The target was a DUF4288 domain-containing protein from Gammaproteobacteria. Its site combined a helical surface, bearing aromatic, aliphatic and charged side chains, with neighbouring loops. The binder was a nanobody, numbered sequentially along its chain rather than by an antibody scheme. All structures and binding effects described here were predicted by computation, not measured in a laboratory.

Target sequence: MLGLVKGNDQTIGFVYYCLLCGVINMDEVNRWAEKVIGENEVSDLPDYIFDLIDFKGEVTELRRLIGLFPSWECTKAQDRAVCGIAVKRGEKLSQDDVSFNEEQALEALKKHPEIEKLFRETFPFIDL

Starting nanobody: EVQLLESGGGLVQPGGSLRLSCAASGRIGSNQARAWFRQAPGKERELVSEIIGESGKLYADSVKGRFTISRDNSKNTLYLQMNSLKPEDTAVYYCNALQSSGGDVSAYWGQGTLVTVSS

The two are predicted to dock like this:
């Protein structure tokens, strides 16, 4: 299951979540799309994947480009763990009003190894 | 089912400020996406700002630095603080919520609140 279409969109949902949280950047979304194309038959892929390879437009256009409402379900602790990945990568958190510090984000990541596993599986080209 | 109700729109002079609110009648998870869209006369509805999780926020380039999205989960309410308003911001503003259940995603929309920026 690729997780790229309505009714089964967890993969695109996770990618979108990571982008909005500042864990990855648009270049990394582009590279993820290249990975997806390289690993799968063209006939198995939704059209938007091919548009993402070199997309450089505003992030606000991604919902329309993708043509579905990407969603990734997680708990609050898992959300904080995703922020822990950003800290581990040396990135600044993406917003001013988060209710936790970098140490708490890293601790949440340690407590949720399934999040790190998902990230490494999704973005194997990123050295975490 | 979630029902969304916007408020806080009105007529304001250029350079003014407004604060939009969107109250939800059903439970929306804190990790679910909430957003503001707007639609100006003769134009397509466009995404203005989105909030997801604790740290995920985005803004259209045209509003960055002027608008701030926020939410109060205890009141189940989404906000949009709009400062330094311009005539180009004139539009009906809609709030949007995504609710995911068992892999299915439902999109909910409010009825909209009109913002007019004019002298």
């Amino acid at each position: 299951m690729l997780g790229l279409v309505k009714g089964n969109d967890q993969t695109i949902g996770f990618v979108y979540y990571c982008l909005l949280c500042g864990v990855i950047n648009m270049d990394e979304v582009n590279r993820w799309a290249e990975k997806v194309i390289g690993e799968n038959e063209v006939s198995d892929l939704p059209d938007y994947i091919f548009d993402l390879i070199d997309f450089k437009g505003e992030v606000t256009e991604l919902r329309r480009l993708i043509g579905l409402f990407p969603s990734w379900e997680c708990t609050k602790a898992q959300d904080r763990a995703v922020c822990g990945i950003a800290v581990k990568r040396g990135e600044k958190l993406s917003q001013d009003d988060v209710s936790f510090n970098e140490e708490q984000a890293l601790e949440a990541l340690k407590k949720h190894p399934e999040i790190e596993k998902l990230f490494r599986e999704t973005f194997p080209f990123i050295d975490l | 089912e979630v029902q969304l109700l916007e408020s806080g729109g009105g007529l304001v002079q250029p350079g003014g400020s407004l604060r939009l609110s969107c109250a939800a009648s059903g439970r929306i998870g804190s990790n679910q996406a909430r957003a503001w869209f707007r639609q100006a006369p003769g134009k397509e509805r466009e995404l203005v700002s989105e909030i997801i999780g604790e740290s995920g926020k985005l803004y259209a380039d045209s509003v960055k630095g002027r608008f701030t999205i926020s939410r109060d989960n205890s009141k189940n309410t989404l906000y949009l603080q709009m400062n330094s308003l311009k005539p180009e911001d004139t539009a009906v503003y809609y709030c949007n919520a995504l609710q995911s259940s068992g892999g299915d995603v439902s999109a909910y929309w409010g009825q909209g609140t009109l913002v007019t920026v004019s002298s």

At the start, the binder's CDR2 lay against target Y16, Y17 and L20, with salt bridges to target R63, R80 and D97. CDR1 reached target C74, and CDR3 rested on target F69 and E73. The starting nanobody served as the first lead.

## Design 1

I52V+G56S changed CDR2, where I52 packed against target Y17 and L20 and G56 grazed target L20 and C21. Following these substitutions, the complex showed greatly impaired predicted binding, and the lead was kept. No reliable pose emerged. Valine may have weakened the packing, or serine may have crowded a spot suited to glycine.

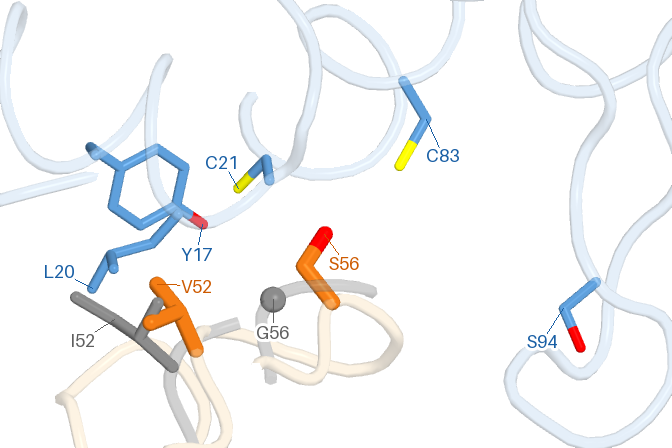
I52V+G56S near target Y17, L20 and C21, with old side chains gray, new ones orange and target residues blue. Each close-up shows one of several predicted models, with close polar atoms joined by dashes; the text goes by what most predictions agree on, which may be fewer bonds.

## Design 2

A33P+S100K replaced a CDR1 alanine that brushed target R63 and a CDR3 serine that packed on target E73. The binder bearing them was predicted to engage the target more tightly, and it became the current lead. K100 formed a salt bridge with target D9, hydrogen-bonded to the target S71 backbone and packed on target S71 and E73. P33 made no lasting contact. A long cationic side chain plausibly suited this acidic patch, although proline may have helped by stiffening CDR1.

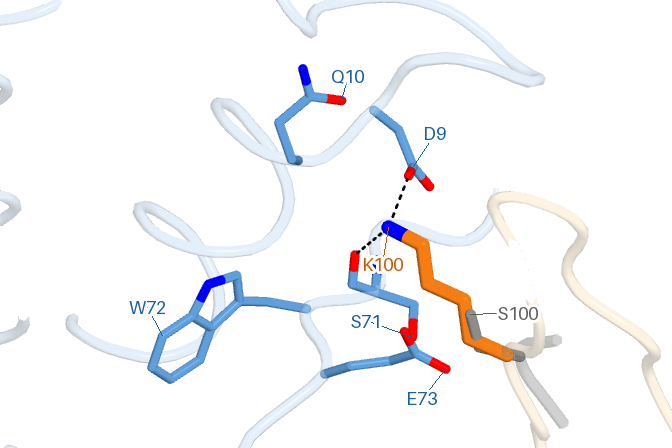
S100K beside target D9, S71 and E73.

## Design 3

In S30R+L58F, the old CDR1 serine lay at the edge of target K76, and the CDR2 leucine packed against target L20, V59 and T60. Compared with the current lead, the pair produced much looser predicted binding and was dropped. The binder had no well-defined placement. Phenylalanine may have fitted the leucine's niche poorly, or arginine may have been repelled by target K76.

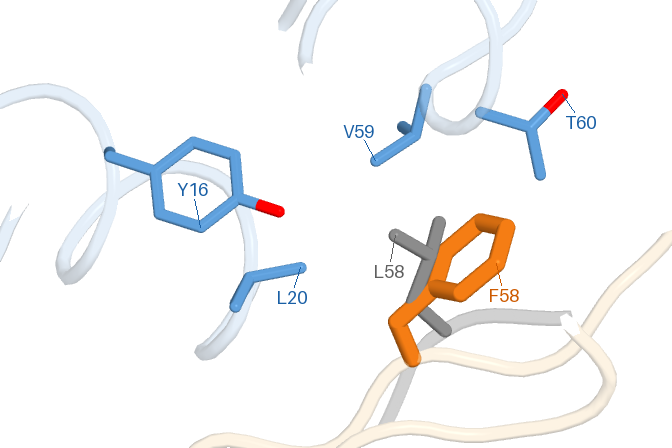
L58F among target Y16, L20, V59 and T60.

## Design 4

S30I+L58P altered the same serine near target K76 and the same leucine on target L20, V59 and T60. After these substitutions, the binder likely bound far more loosely, so neither was retained. Again the pose was uncertain. Proline could have removed hydrophobic packing and distorted the backbone, though isoleucine's part was unknown.

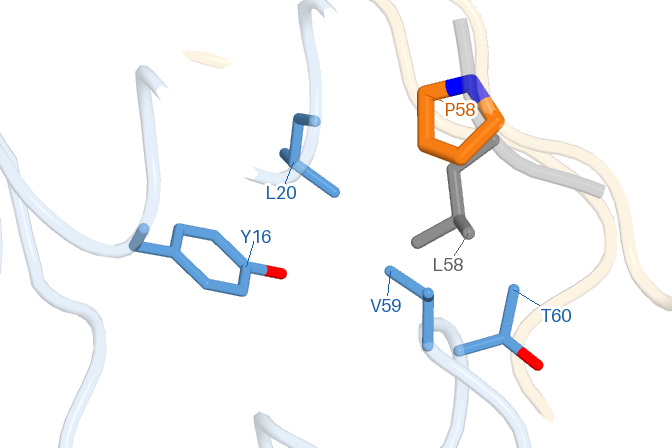
L58P among target Y16, L20, V59 and T60.

## Design 5

S30W+G56Y put aromatic rings in place of small residues that only skimmed the target, S30 at K76 and G56 at L20 and C21. The modelled complex showed severely impaired binding, leaving the lead unchanged. No dependable pose was found. Both replacements of G56 had now accompanied large losses, suggesting a need for glycine's size or flexibility, but neither had been made alone.

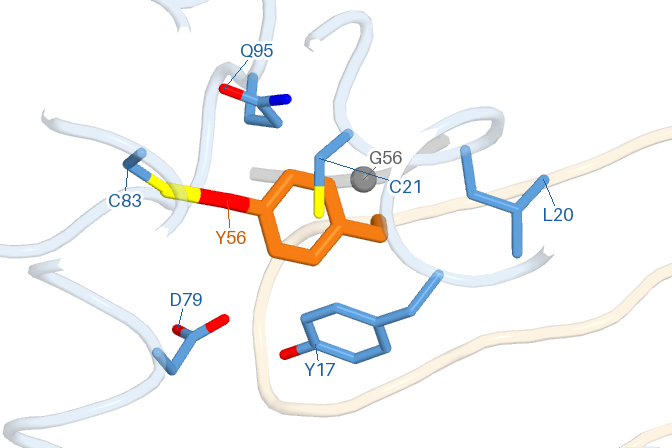
G56Y near target Y17, L20 and C21.

## Design 6

K57Y+L58F changed adjacent CDR2 residues. K57 had a backbone hydrogen bond with target L20 and salt bridges to target D96 and D97, while L58 packed on target L20, V59 and T60. This binder was predicted to engage the target much less tightly than the current lead and was discarded. It settled into no convincing pose. Tyrosine could not pair ionically with the aspartates, and the recurrence of L58F made it a suspect too.

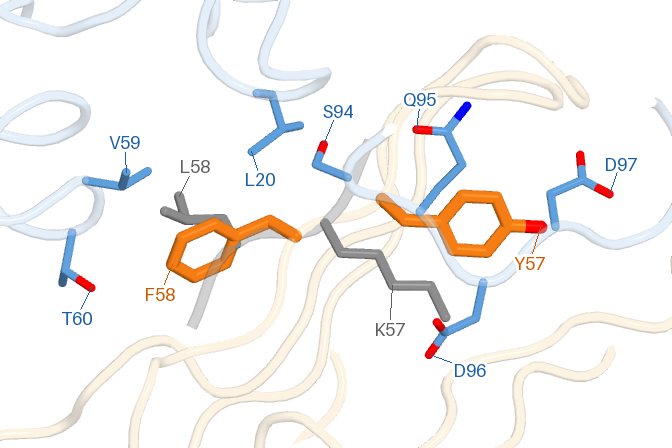
K57Y+L58F with target L20, V59, T60, D96 and D97.

## Design 7

I51M+G103L replaced a CDR2 isoleucine with no stable target contact and a CDR3 glycine that grazed target G7. The pair produced roughly equivalent predicted binding, and the lead stayed. M51 remained off the interface, and L103 only brushed target G7 and Q10, so the extra hydrophobic surface probably found little to bury against.

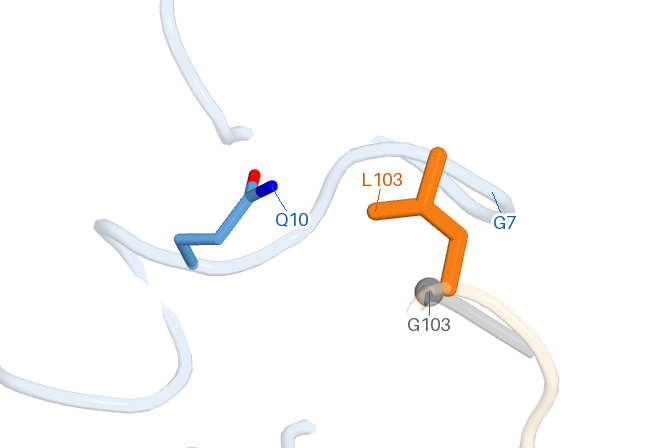
G103L near target G7 and Q10.

## Design 8

G102Y+G103P changed neighbouring CDR3 glycines, the first without steady contact and the second just reaching target G7. Afterwards the binder likely bound about as before, and the pair was not adopted. P103 packed on target G7, while Y102 found no partner. The loop tip seemed to tolerate bulk and rigidity without profiting from them.

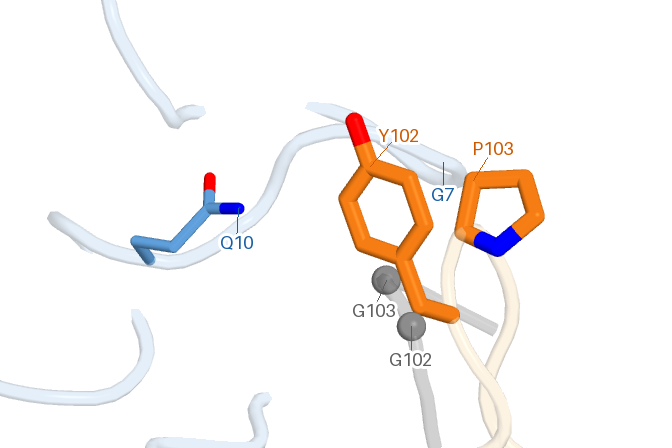
G102Y+G103P near target G7 and Q10.

## Design 9

K100Y+S101V removed the CDR3 lysine that bridged to target D9 and contacted target S71 and E73, along with a serine that skimmed target E73. The complex showed impaired predicted binding, so the lead was kept. Y100 hydrogen-bonded to target Q10 and packed on target Q10 and E73, but the salt bridge and the bond to the target S71 backbone were gone. V101 had no regular contact. A neutral ring apparently did not make up for the lost charge, though valine may have contributed.

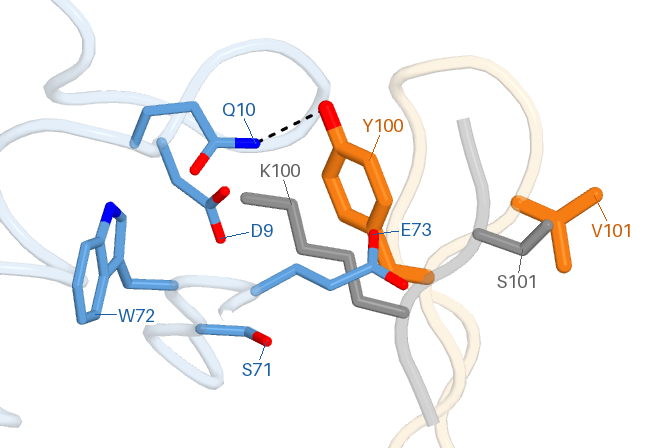
K100Y+S101V beside target D9, Q10, S71 and E73.

## Design 10

In Q32K+I51Q, the CDR1 glutamine had lightly touched target S71 and E73, and I51 had no consistent target contact. The resulting binder was predicted to engage the target less tightly than the current lead and was set aside. K32 gained a salt bridge to target E73, but binder N31 and K100 lost their hydrogen bonds to the backbone of target T75 and S71, respectively. The ion pair may have come at their expense, or polar Q51, still off the interface, may have unsettled the nanobody's own packing.

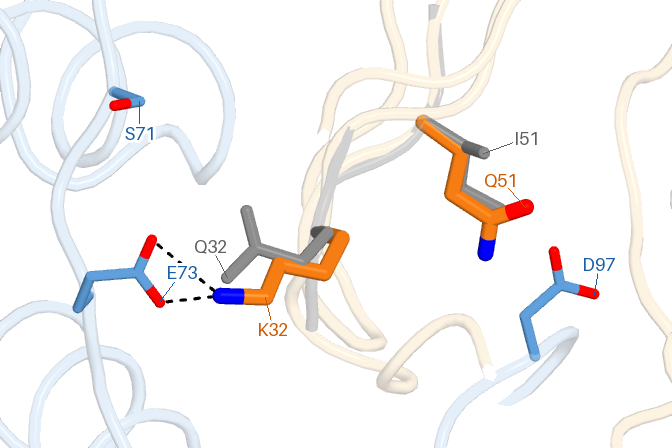
Q32K+I51Q with target S71, E73 and D97.

## Design 11

S30K+E54P replaced the serine near target K76 and a CDR2 glutamate that packed on target F100 and hydrogen-bonded through its backbone to target D79, despite their like charges. The pair produced looser predicted binding and was not carried forward. P54 packed on target D79, K30 made no steady contact, and the pose shifted. Binder S55 gained a hydrogen bond to target D79, but binder N31 lost its hold on target C74 and T75. Proline lacks a backbone NH, and that loss may have outweighed any relief from repulsion.

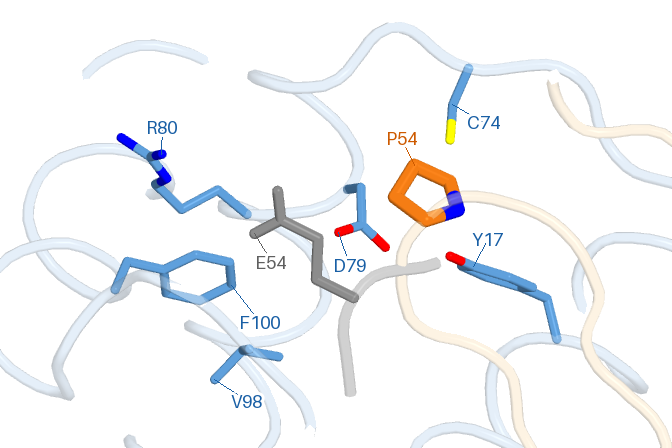
E54P near target D79, R80 and F100.

## Design 12

I51F+S55D changed the non-contacting I51 and a CDR2 serine that grazed target C21, C83 and S94. After this, the binder likely bound far more loosely, and the lead stood. With no trustworthy pose, contacts could not explain the result. Aspartate may have been unwelcome near the target's acidic residues, or phenylalanine may have strained the base of CDR2.

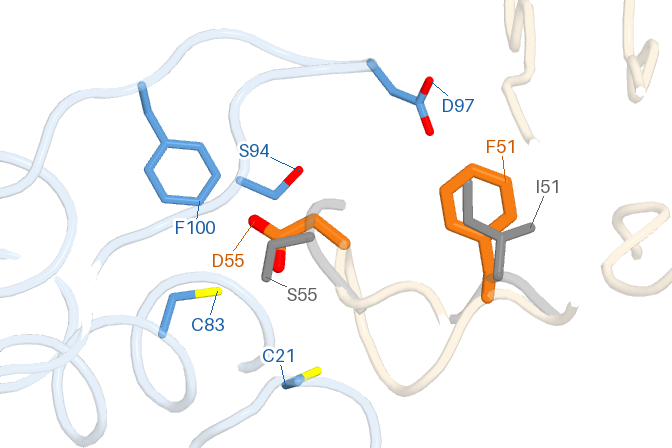
I51F+S55D laid onto the lead's pose, near target C21, C83, S94 and D97.

## Design 13

V105S+A107P altered CDR3, where V105 lightly touched target D9, F69 and S71, and A107 packed on target F69. The complex showed improved predicted binding, and this design became the current lead. S105 hydrogen-bonded to target D9 and the target F69 backbone, while P107 kept the packing on that ring. Binder G103 gained a backbone-to-backbone bond with target N8, and binder D104 packed on target K6. A hydroxyl probably suited these polar partners better than valine, and proline may have steadied the loop.

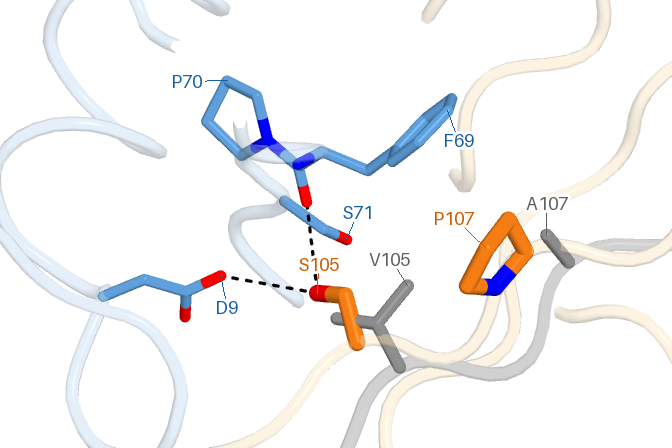
V105S+A107P beside target D9, F69 and S71.

## Design 14

L98V+G103R replaced a CDR3 leucine packed on target F69 and the glycine bonded to the target N8 backbone. The binder bearing them was predicted to engage the target more tightly and took over as the current lead. V98 still packed on target F69. R103 packed on target N8 and made backbone-to-backbone bonds with target N8 and D9. Binder D104 formed a salt bridge with target K6, to which the binder S105 backbone also bonded. Either substitution could have seated CDR3 more closely along this stretch; arginine itself formed no salt bridge.

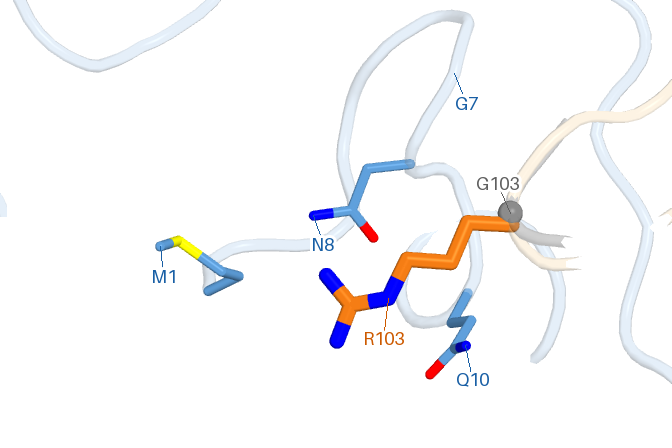
G103R near target M1, G7, N8 and Q10.

## Design 15

R103S+P107L replaced the arginine lying along target N8 and D9 and the proline on target F69. Compared with the current lead, the pair produced looser predicted binding and was dropped. S103 bonded to the backbone of target G7 and N8, but no longer to target D9, and L107 still packed on target F69. Binder D104 lost its salt bridge, and binder Q32 and K100 lost hydrogen bonds to target S71. These scattered losses suggested a less well-positioned CDR3.

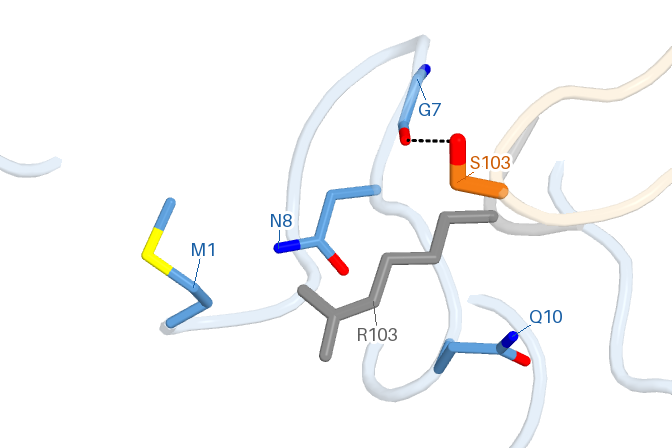
R103S near target M1, G7, N8 and Q10.

## Design 16

In I52V+D104S, the CDR2 isoleucine had packed on target Y17 and L20, and the CDR3 aspartate had bridged to target K6 and contacted target G7. Afterwards the binder likely bound much as before, and the lead was retained. V52 kept the same packing partners. S104 bonded to the target K6 backbone and packed on target G7, so the salt bridge seemed dispensable. Tolerance of I52V here pointed toward G56S as the problem in design 1, although the backgrounds differed.

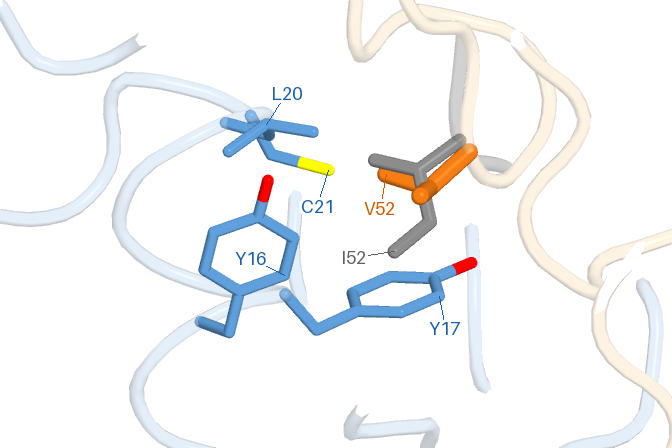
I52V against target Y16, Y17, L20 and C21.

## Design 17

Q32L+S55Y replaced the CDR1 glutamine hydrogen-bonded to target S71 and the CDR2 serine that brushed target C21, C83 and V98. The modelled complex showed essentially unchanged binding, so the lead stayed. L32 packed on target E73. Y55 packed on target C21, C83, E91, L93 and V98 and hydrogen-bonded to target E91 and the target K92 backbone. The loss of hydrogen bonds from binder Q32 and N31 may have offset these gains.

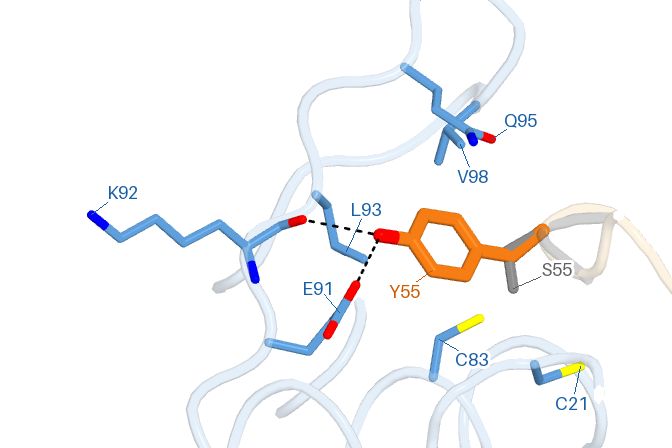
S55Y among target C21, C83, E91, K92, L93 and V98.

## Design 18

Q32F+I52D changed the glutamine bonded to target S71 and the isoleucine packed on target Y17 and L20. This binder was predicted to engage the target far less tightly than the current lead and was discarded. D52 kept contact with target Y17 but lost target L20, and F32 had no stable partner. Binder N31 and P33 also lost their target contacts. A carboxylate on a hydrophobic patch was a likely cost, and phenylalanine may have displaced CDR1.

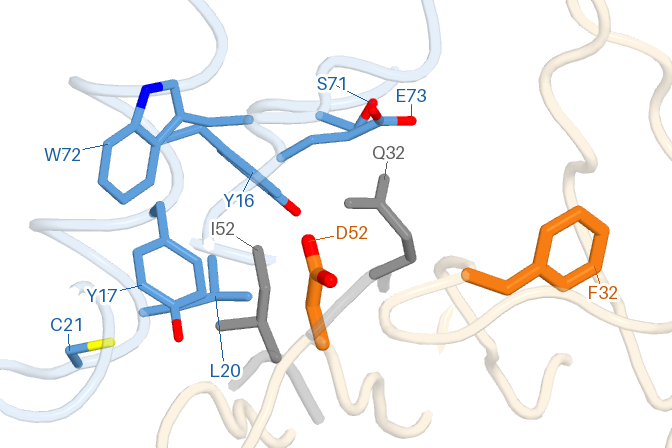
Q32F+I52D with target Y17, L20, S71 and E73.

## What the predictions favored

The best binder was design 14, carrying A33P+L98V+S100K+G103R+V105S+A107P. It was predicted to bind far better than the starting nanobody, with a confidently modelled interface.

Final nanobody: EVQLLESGGGLVQPGGSLRLSCAASGRIGSNQPRAWFRQAPGKERELVSEIIGESGKLYADSVKGRFTISRDNSKNTLYLQMNSLKPEDTAVYYCNAVQKSGRDSSPYWGQGTLVTVSS

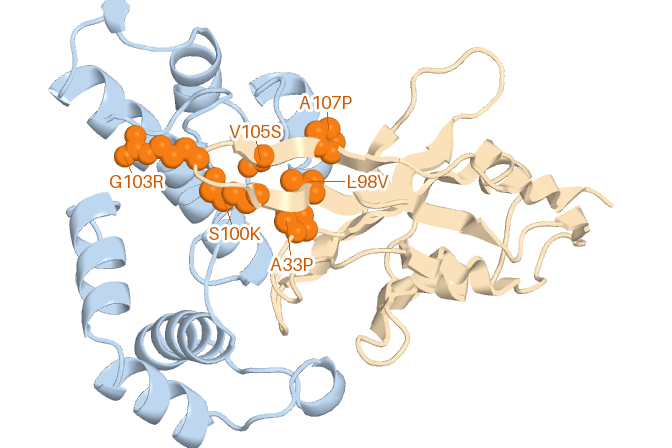
The final complex, with the target pale blue, the binder pale orange and side chains that differ from the start as orange spheres.

On the target's helical surface, the predictions favored the original CDR2: an aliphatic residue at binder position 52 against target Y17 and L20, leucine at 58 against target L20, V59 and T60, and glycine at 56. Binder E50 paired with target R63 and Y16, binder K57 with target D97, and the binder E54 backbone with target D79.

Along the target's loops, they favored a lysine at binder position 100 and a small hydroxyl at 105, both reaching target D9 and S71, with R103 bonding to the target N8 and D9 backbone. Nonpolar binder residues F37, V98, P107 and W109 gathered around target F69, while binder N31 held the backbone of target C74 and T75.

Since substitutions always came in pairs, individual effects remained inferences. With that caveat, the predictions argued against aspartate at binder positions 52 or 55, proline at 54, replacing G56, K57, L58 or K100, and added contacts that came with the loss of CDR1's hydrogen bonds.